# A nanobody against a bacterial phosphoribosylglycinamide formyltransferase

The surface this nanobody covered was a proline-rich loop and the neighbouring helices of a bacterial phosphoribosylglycinamide formyltransferase. It offered exposed backbone, nonpolar side chains and scattered charges. Every structure and every change in binding described here came from computation, with nothing measured.

Target sequence: MSAVRRPARARPAAPAPRREASAGSAAILERLRAICLALPEAREKLSHGEPTWFAGGGKVFAMFDDHHHGARHVSVWLPAPPGAQSVLIANDPERFFRPPYLGHRGWVGVVLDGRPRWPFVAELVEQAYRLVAAPRLVARLDER

Starting nanobody: EVQLVESGGGLVQAGGSLRLSCVASGITLSSRAIAWYRQPPGNERDWVATIQRRLPLFADSVKGRFTVSRDNAKNTLYLQMNSLEPEDTATYYCWDHHDEIWGQGTLVTVSS

Modelled complex:
Amino acid sequence: MSAVRRPARARPAAPAPRREASAGSAAILERLRAICLALPEAREKLSHGEPTWFAGGGKVFAMFDDHHHGARHVSVWLPAPPGAQSVLIANDPERFFRPPYLGHRGWVGVVLDGRPRWPFVAELVEQAYRLVAAPRLVARLDER
Amino acid sequence: EVQLVESGGGLVQAGGSLRLSCVASGITLSSRAIAWYRQPPGNERDWVATIQRRLPLFADSVKGRFTVSRDNAKNTLYLQMNSLEPEDTATYYCWDHHDEIWGQGTLVTVSS
């Protein structure tokens, strides 16, 4: 378990602090944040200590995960349409995985450390946004 | 209100082809993730194909034989089924992920 300043010796109770991040994962997060917040009415909140992005006042379209529970990767978890999780993992198991908690609902994890193709990540984030966003928000995105 | 109506099912011999249609009202299909499912007699519905914008995905059992396409002017999604096998016998449904709406289905029977 890690959070803002949670060393093994002592950690006082605090408001839901952001988990501690490496310098590399902070840069990854900034890149991902820019992609997410460029989408119509995207809002960022902390969920279990990690940045999470919502389509307006509605559903989550992306969740950042930075080595949670000993994971080896910095990643983003995205909702995906039927069949997408299994196809993506089968085609590139080094980049895609079944995330905990949400994987049974078809969400896909996308590895972000190890030099991701950021235009491809942006495409996946947009597709996730379109999957869950209210029709008026999708229409605004299509008007560009 | 969202409504999906499938058509184009029928009886076809193994090796043949059939094209199914899913006509939508109340939504613009190009803005949605739409899936085809099928329910073989006495079995559960199985995922067949999904299209979101221009990215089609297929179940392994139909890859190379089935394709999907969309006619935006008619707000219609198509499932082209080629090299049909008796195991493809099922009622085929289209499904809108966003609103979780099913069509009524269209029956496809593939005879030996």
């Amino acid at each position: 378990m890690s959070a803002v300043r949670r060393p093994a010796r002592a950690r006082p109770a605090a408001p839901a602090p952001r988990r501690e991040a490496s310098a590399g994962s902070a840069a990854i997060l900034e890149r991902l944040r820019a992609i997410c917040l460029a989408l119509p009415e995207a809002r960022e909140k902390l969920s279990h200590g990690e940045p999470t992005w919502f389509a307006g006042g509605g559903k989550v379209f992306a969740m950042f995960d930075d080595h949670h529970h000993g994971a080896r990767h910095v990643s983003v978890w995205l909702p995906a349409p039927p069949g997408a999780q299994s196809v993506l993992i089968a085609n590139d198991p080094e980049r895609f995985f079944r995330p905990p908690y949400l994987g049974h609902r078809g969400w896909v994890g996308v590895v972000l450390d190890g030099r991701p193709r950021w235009p491809f990540v942006a495409e996946l984030v947009e597709q996730a946004y379109r999957l869950v966003a209210a029709p008026r928000l999708v229409a605004r995105l299509d008007e560009r | 209100e969202v409504q999906l109506v499938e058509s184009g099912g029928g009886l076809v011999q193994a090796g043949g082809s059939l094209r199914l249609s899913c006509v939508a009202s109340g939504i613009t299909l190009s803005s949605r993730a739409i899936a085809w499912y099928r329910q073989p007699p006495g079995n559960e519905r199985d995922w067949v194909a999904t299209i979101q914008r221009r990215l089609p995905l297929f179940a392994d059992s139909v890859k190379g034989r089935f394709t999907v396409s969309r006619d935006n002017a008619k707000n219609t999604l198509y499932l082209q089924m080629n090299s049909l096998e008796p195991e493809d016998t099922a009622t085929y449904y289209c499904w809108d992920h966003h609103d979780e709406i099913w069509g009524q289905g269209t029956l496809v029977t593939v005879s030996s």

Residues were numbered sequentially along each chain, without an antibody numbering scheme. At the start, the binder's A35, W47, T50, W95 and H97 surrounded the target's P82. In CDR2, binder L57 lay against target A84 and V87, while Q52 and R53 reached target Q127 and R130. Each step tested a mutation in the best design so far, called the reference.

## CDR2 and the target helices

Step 1 was L55->S, at a binder leucine that only grazed the target's Q127. With this mutation, the predicted affinity for the target fell sharply. The variant could not be placed on the target with confidence, so its contacts were unknown. Serine removed most of the side chain's bulk, which may have supported CDR2 in a way that the faint target contact did not reveal.

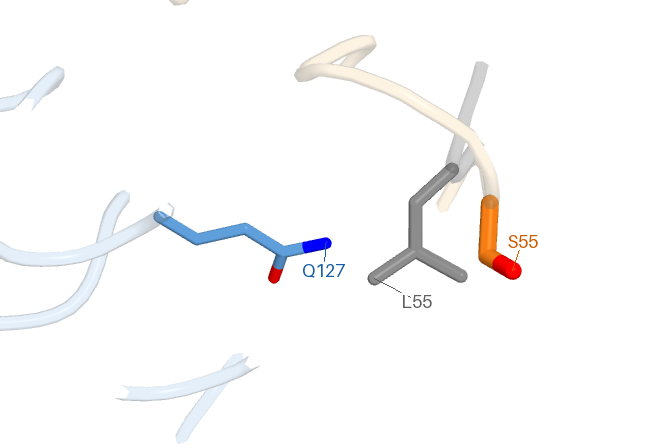
L55->S near target Q127, overlaid on the reference pose, with the old side chain in gray, the new one in orange and target residues in blue. These views use one predicted model apiece and draw its polar contacts as dashes; the text counts only contacts that most of the models share.

Step 2, F58->R, replaced a binder phenylalanine in marginal contact with target V87. In this variant, modelled recognition of the target was poorer. Arginine made the same faint contact. Elsewhere, binder W47 gained a hydrogen bond to the backbone of target P82, and binder T50 lost its packing against target P81. Exchanging an aromatic ring for a flexible, charged chain may have disturbed the neighbouring binder residues.

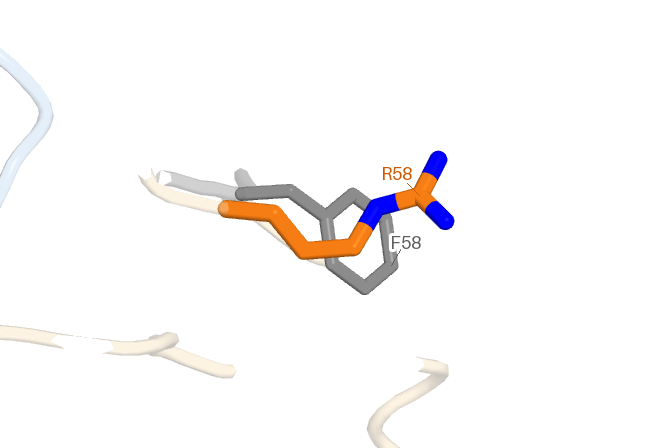
F58->R in the binder, with no target residue near enough to be drawn.

Step 3, P56->T, changed a CDR2 proline that had no lasting contact with the target. The mutation strengthened predicted binding, and T56 was carried forward. Threonine made no lasting contact either, and binder Q52 stopped packing against target Q127, so the contacts did not explain the gain. Releasing proline's restraint on the backbone may have let CDR2 settle more favorably.

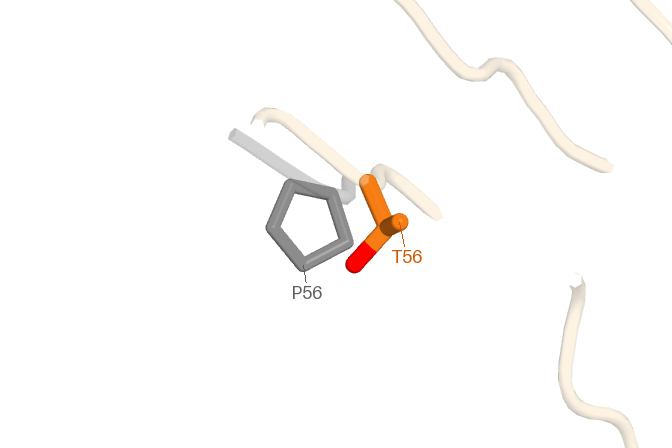
P56->T in the binder, with no target residue within drawing range.

Step 4 was L55->F, where the binder's leucine now brushed target P81 and Q127. Computed affinity was maintained at about the same level, and the reference kept leucine. The phenyl ring rested more fully against Q127. Unlike serine, it preserved bulk, which seemed to matter more than the extra contact.

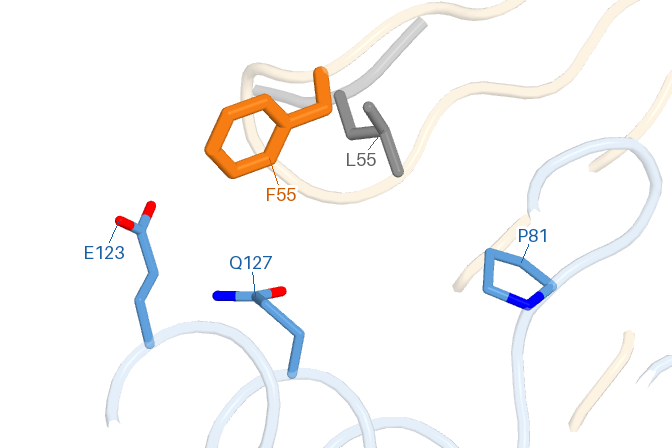
L55->F beside target P81, E123 and Q127.

## CDR3 and the proline-rich loop

Step 5, W95->G, removed a binder tryptophan that lay against target P82. For this variant, the interface was predicted to bind far worse. Glycine made no steady contact with the target. Binder H97 moved against P82, and binder H98 lost its hydrogen bond to the backbone of target A133. Aromatic faces pair well with proline rings, so the mutation probably took away a central packing surface, and may also have loosened CDR3.

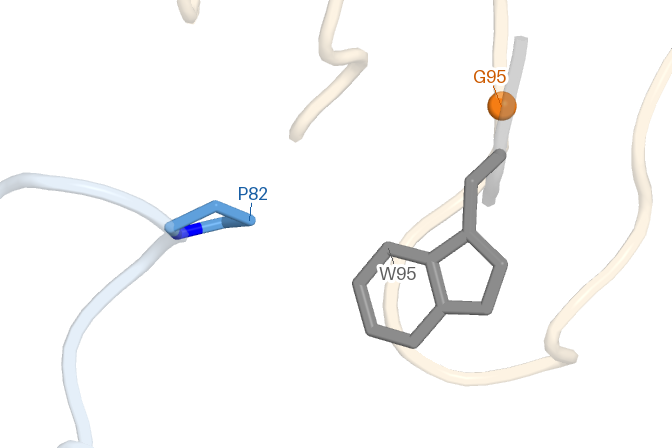
W95->G next to target P82.

Step 6 was H97->Y, at a binder histidine touching target L131. With tyrosine there, predicted affinity rose, and Y97 joined T56 in the reference. The new ring kept the L131 contact and also reached target P81. A larger, less polar ring plausibly suited this nonpolar patch of proline and leucine.

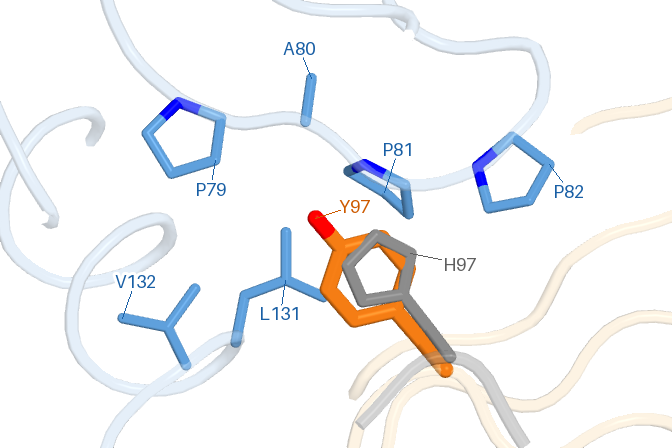
H97->Y among target P79, A80, P81, P82, L131 and V132.

## Around the loop and its flanking helices

Step 7, L57->I, altered a binder leucine that covered target G83, A84 and V87. In this variant, modelled recognition was essentially intact, and the reference stayed as it was. Isoleucine kept G83 and A84 but lost V87. A side chain of the same size and hydrophobicity apparently served about as well, despite branching closer to the backbone.

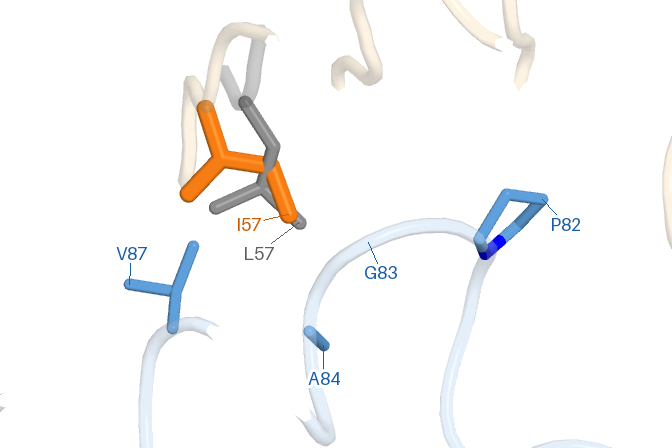
L57->I alongside target P82, G83, A84 and V87.

Step 8 was L55->E, with the binder's leucine now just skimming target P81. The mutation greatly weakened predicted binding. The binder shifted on the target, and glutamate made only a glancing contact with target Q127. Its negative charge may have been unwelcome near the target's E123, or costly to shield from water.

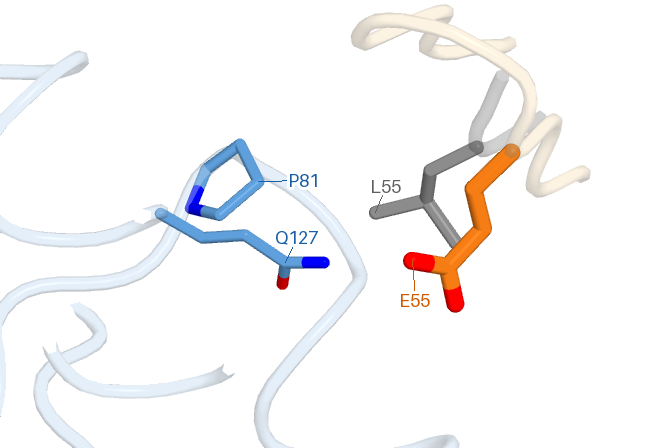
L55->E with target P81 and Q127.

Step 9, T50->I, changed a binder threonine that nestled against target P81 and P82 and hydrogen-bonded to the P82 backbone. Computed affinity worsened drastically, and no reliable binding pose emerged. Isoleucine shares threonine's branching but is larger and has no hydroxyl. It probably forfeited the hydrogen bond, and may have crowded a snug site.

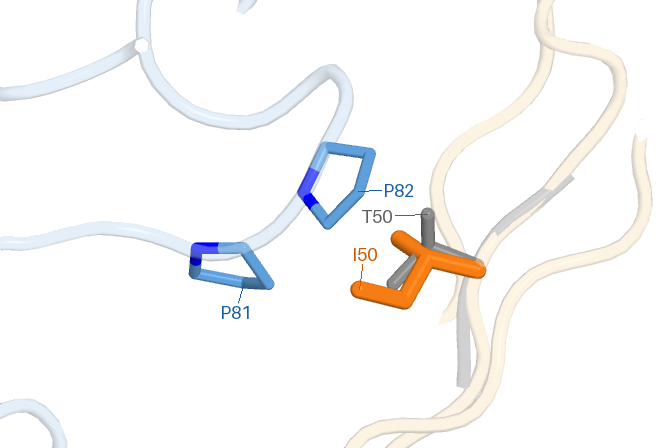
L-shaped loop residues aside, T50->I is shown beside target P81 and P82, overlaid on the reference pose.

Step 10 was H98->N in CDR3, where the binder's histidine touched target V132 and hydrogen-bonded to the backbone of target A133. For this variant, the interface was expected to bind worse. The pose shifted. Asparagine kept the A133 bond and formed another, through its own backbone, to target K59, but the V132 packing was gone. The added polar contact apparently did not make up for the lost ring.

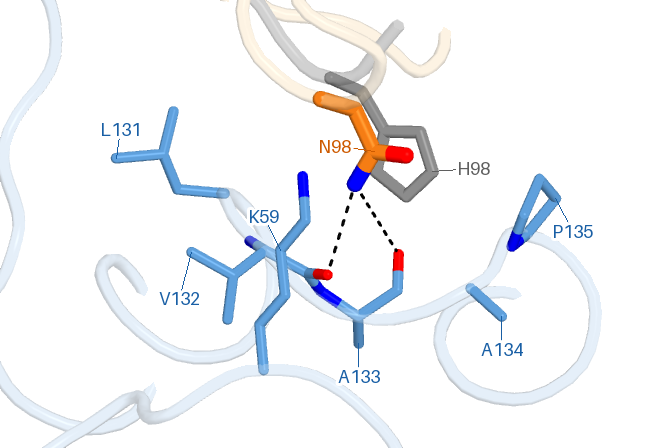
H98->N with target K59 and the stretch from L131 to P135.

Step 11, L57->Y, returned to the binder leucine over target G83, A84 and V87. With this mutation, predicted affinity increased, and Y57 entered the reference. Tyrosine retained those contacts and extended to target L88. As the pose shifted, binder W47 gained a hydrogen bond to the P82 backbone and contact with V87, and binder Q52 again packed against target Q127. Binder T50 lost its packing with P82, and H98 its contact with target V132. The longer ring likely covered more of the nonpolar helix face than leucine or isoleucine could, although the repositioning may also have contributed.

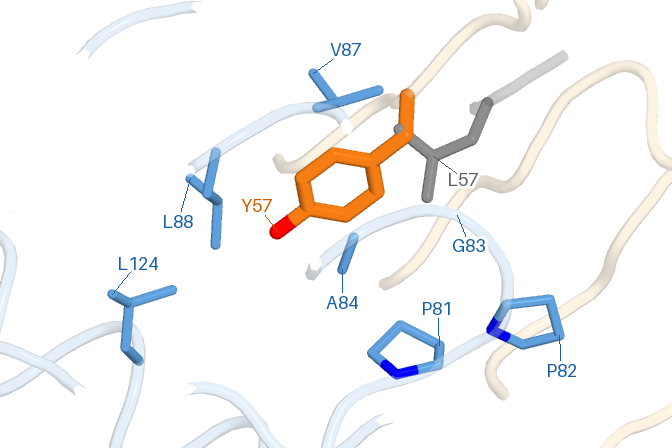
L57->Y with target P81, P82, G83, A84, V87, L88 and L124.

## CDR2 between the polar helix face and the loop

Step 12 was R53->G. The binder's arginine lay along target Q127 and R130, close to the like charge of R130, and formed a salt bridge with target D142. In the glycine variant, modelled recognition was roughly preserved, and R53 stayed in the reference. Glycine scarcely reached Q127. Binder Q52 traded target L131 for P81, and binder L55 met target F120. The salt bridge may have been largely cancelled by repulsion from R130, or the new packing may have compensated for its loss.

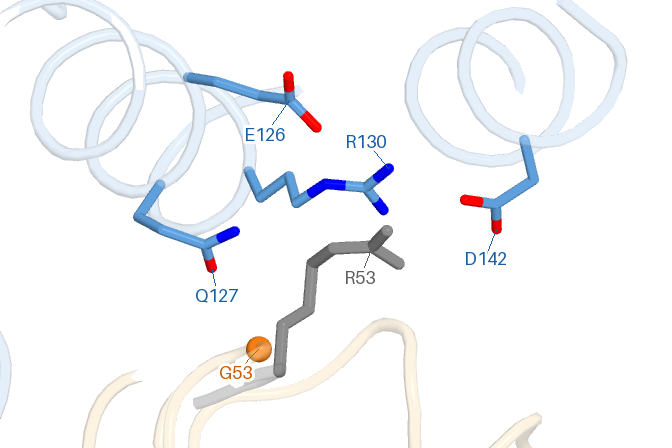
R53->G facing target E126, Q127, R130 and D142.

Step 13 tried L55->F in the newer reference, where the binder's leucine rested on target E123. The mutation left predicted binding about unchanged and was not kept. Phenylalanine spanned target F120, E123 and Q127. Binder T50 regained packing with target P82 and H98 touched target P135, while W47 lost target V87 and Q52 lost target L131. The gains and losses seemed to balance.

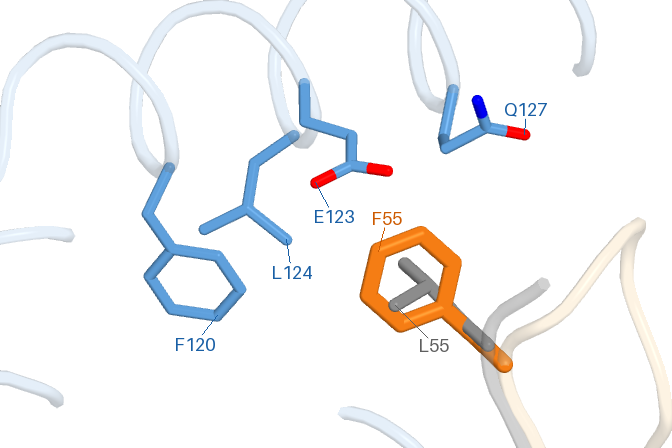
L55->F against target F120, E123, L124 and Q127.

Step 14, L55->H, replaced the same binder leucine on target E123. Computed affinity held roughly steady, and leucine again remained. Histidine hydrogen-bonded to target E123 and Q127 and lay against the latter, but binder W47 lost target V87, and Q52 lost its packing with Q127 and L131. Polarity was therefore tolerated here. Taken together, the variants suggested a need for bulk without negative charge.

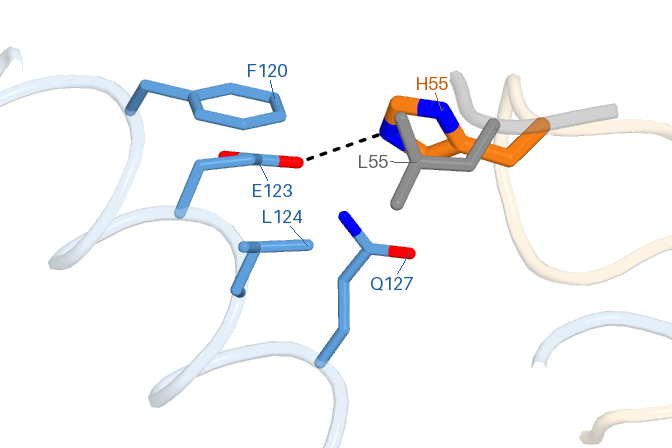
L55->H near target F120, E123, L124 and Q127.

Step 15 was T50->P, at the binder threonine that touched target P81 and hydrogen-bonded to the P82 backbone. For this variant, the interface was predicted to bind much worse. The binder shifted, leaving proline in only slight contact with target Q127. Binder W47 moved from P82 to P81, and Q52 lost its bond to the Q127 backbone. Binder Y37 took up a bond to the P82 backbone and S31 met target P135, without rescuing the design. Like isoleucine, proline lacks a hydroxyl, and it may also have distorted the binder's backbone.

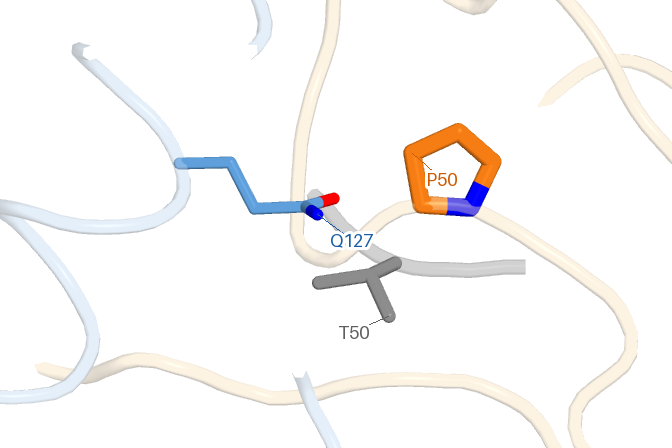
T50->P near target Q127, with the reference binder overlaid on the variant's pose.

## What the target wanted from a binder

The best design overall was the reference established in step 11, carrying P56->T/L57->Y/H97->Y. It was predicted to bind far better than the starting nanobody, and its interface was modelled with confidence.

Final nanobody: EVQLVESGGGLVQAGGSLRLSCVASGITLSSRAIAWYRQPPGNERDWVATIQRRLTYFADSVKGRFTVSRDNAKNTLYLQMNSLEPEDTATYYCWDYHDEIWGQGTLVTVSS

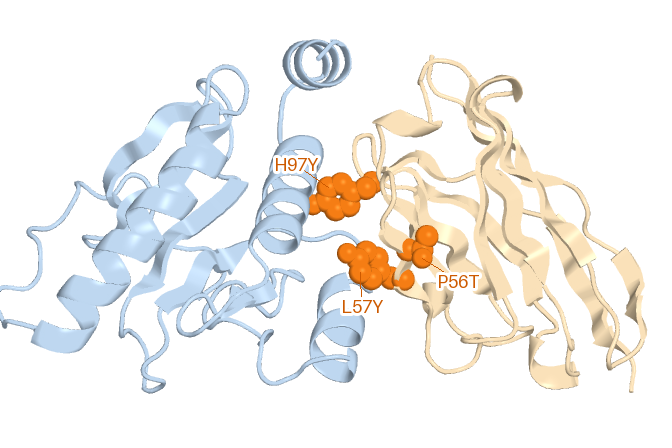
The whole final complex, with the target in pale blue, the binder in pale orange and the side chains that differ from the start as orange spheres.

The predictions favored a binder that enclosed the target's P81 and P82 with aromatic rings and a small hydrogen-bond donor. W95 and T50 appeared to carry this core, alongside the untested W47. On its flanks, they favored tyrosine at binder position 57, over target G83, A84, V87 and L88, and at position 97, against target L131. Threonine was preferred to proline at 56, even without direct target contact.

Toward the polar helix, binder Q52, also untested, bonded to the backbone of target Q127. Position 55 accepted leucine, phenylalanine or histidine, and the salt bridge from position 53 appeared dispensable. The predictions argued most strongly against removing the ring at 95, putting isoleucine or proline at 50, or placing a small or acidic side chain at 55. Less severely, they disfavored arginine in place of F58 and asparagine in place of H98.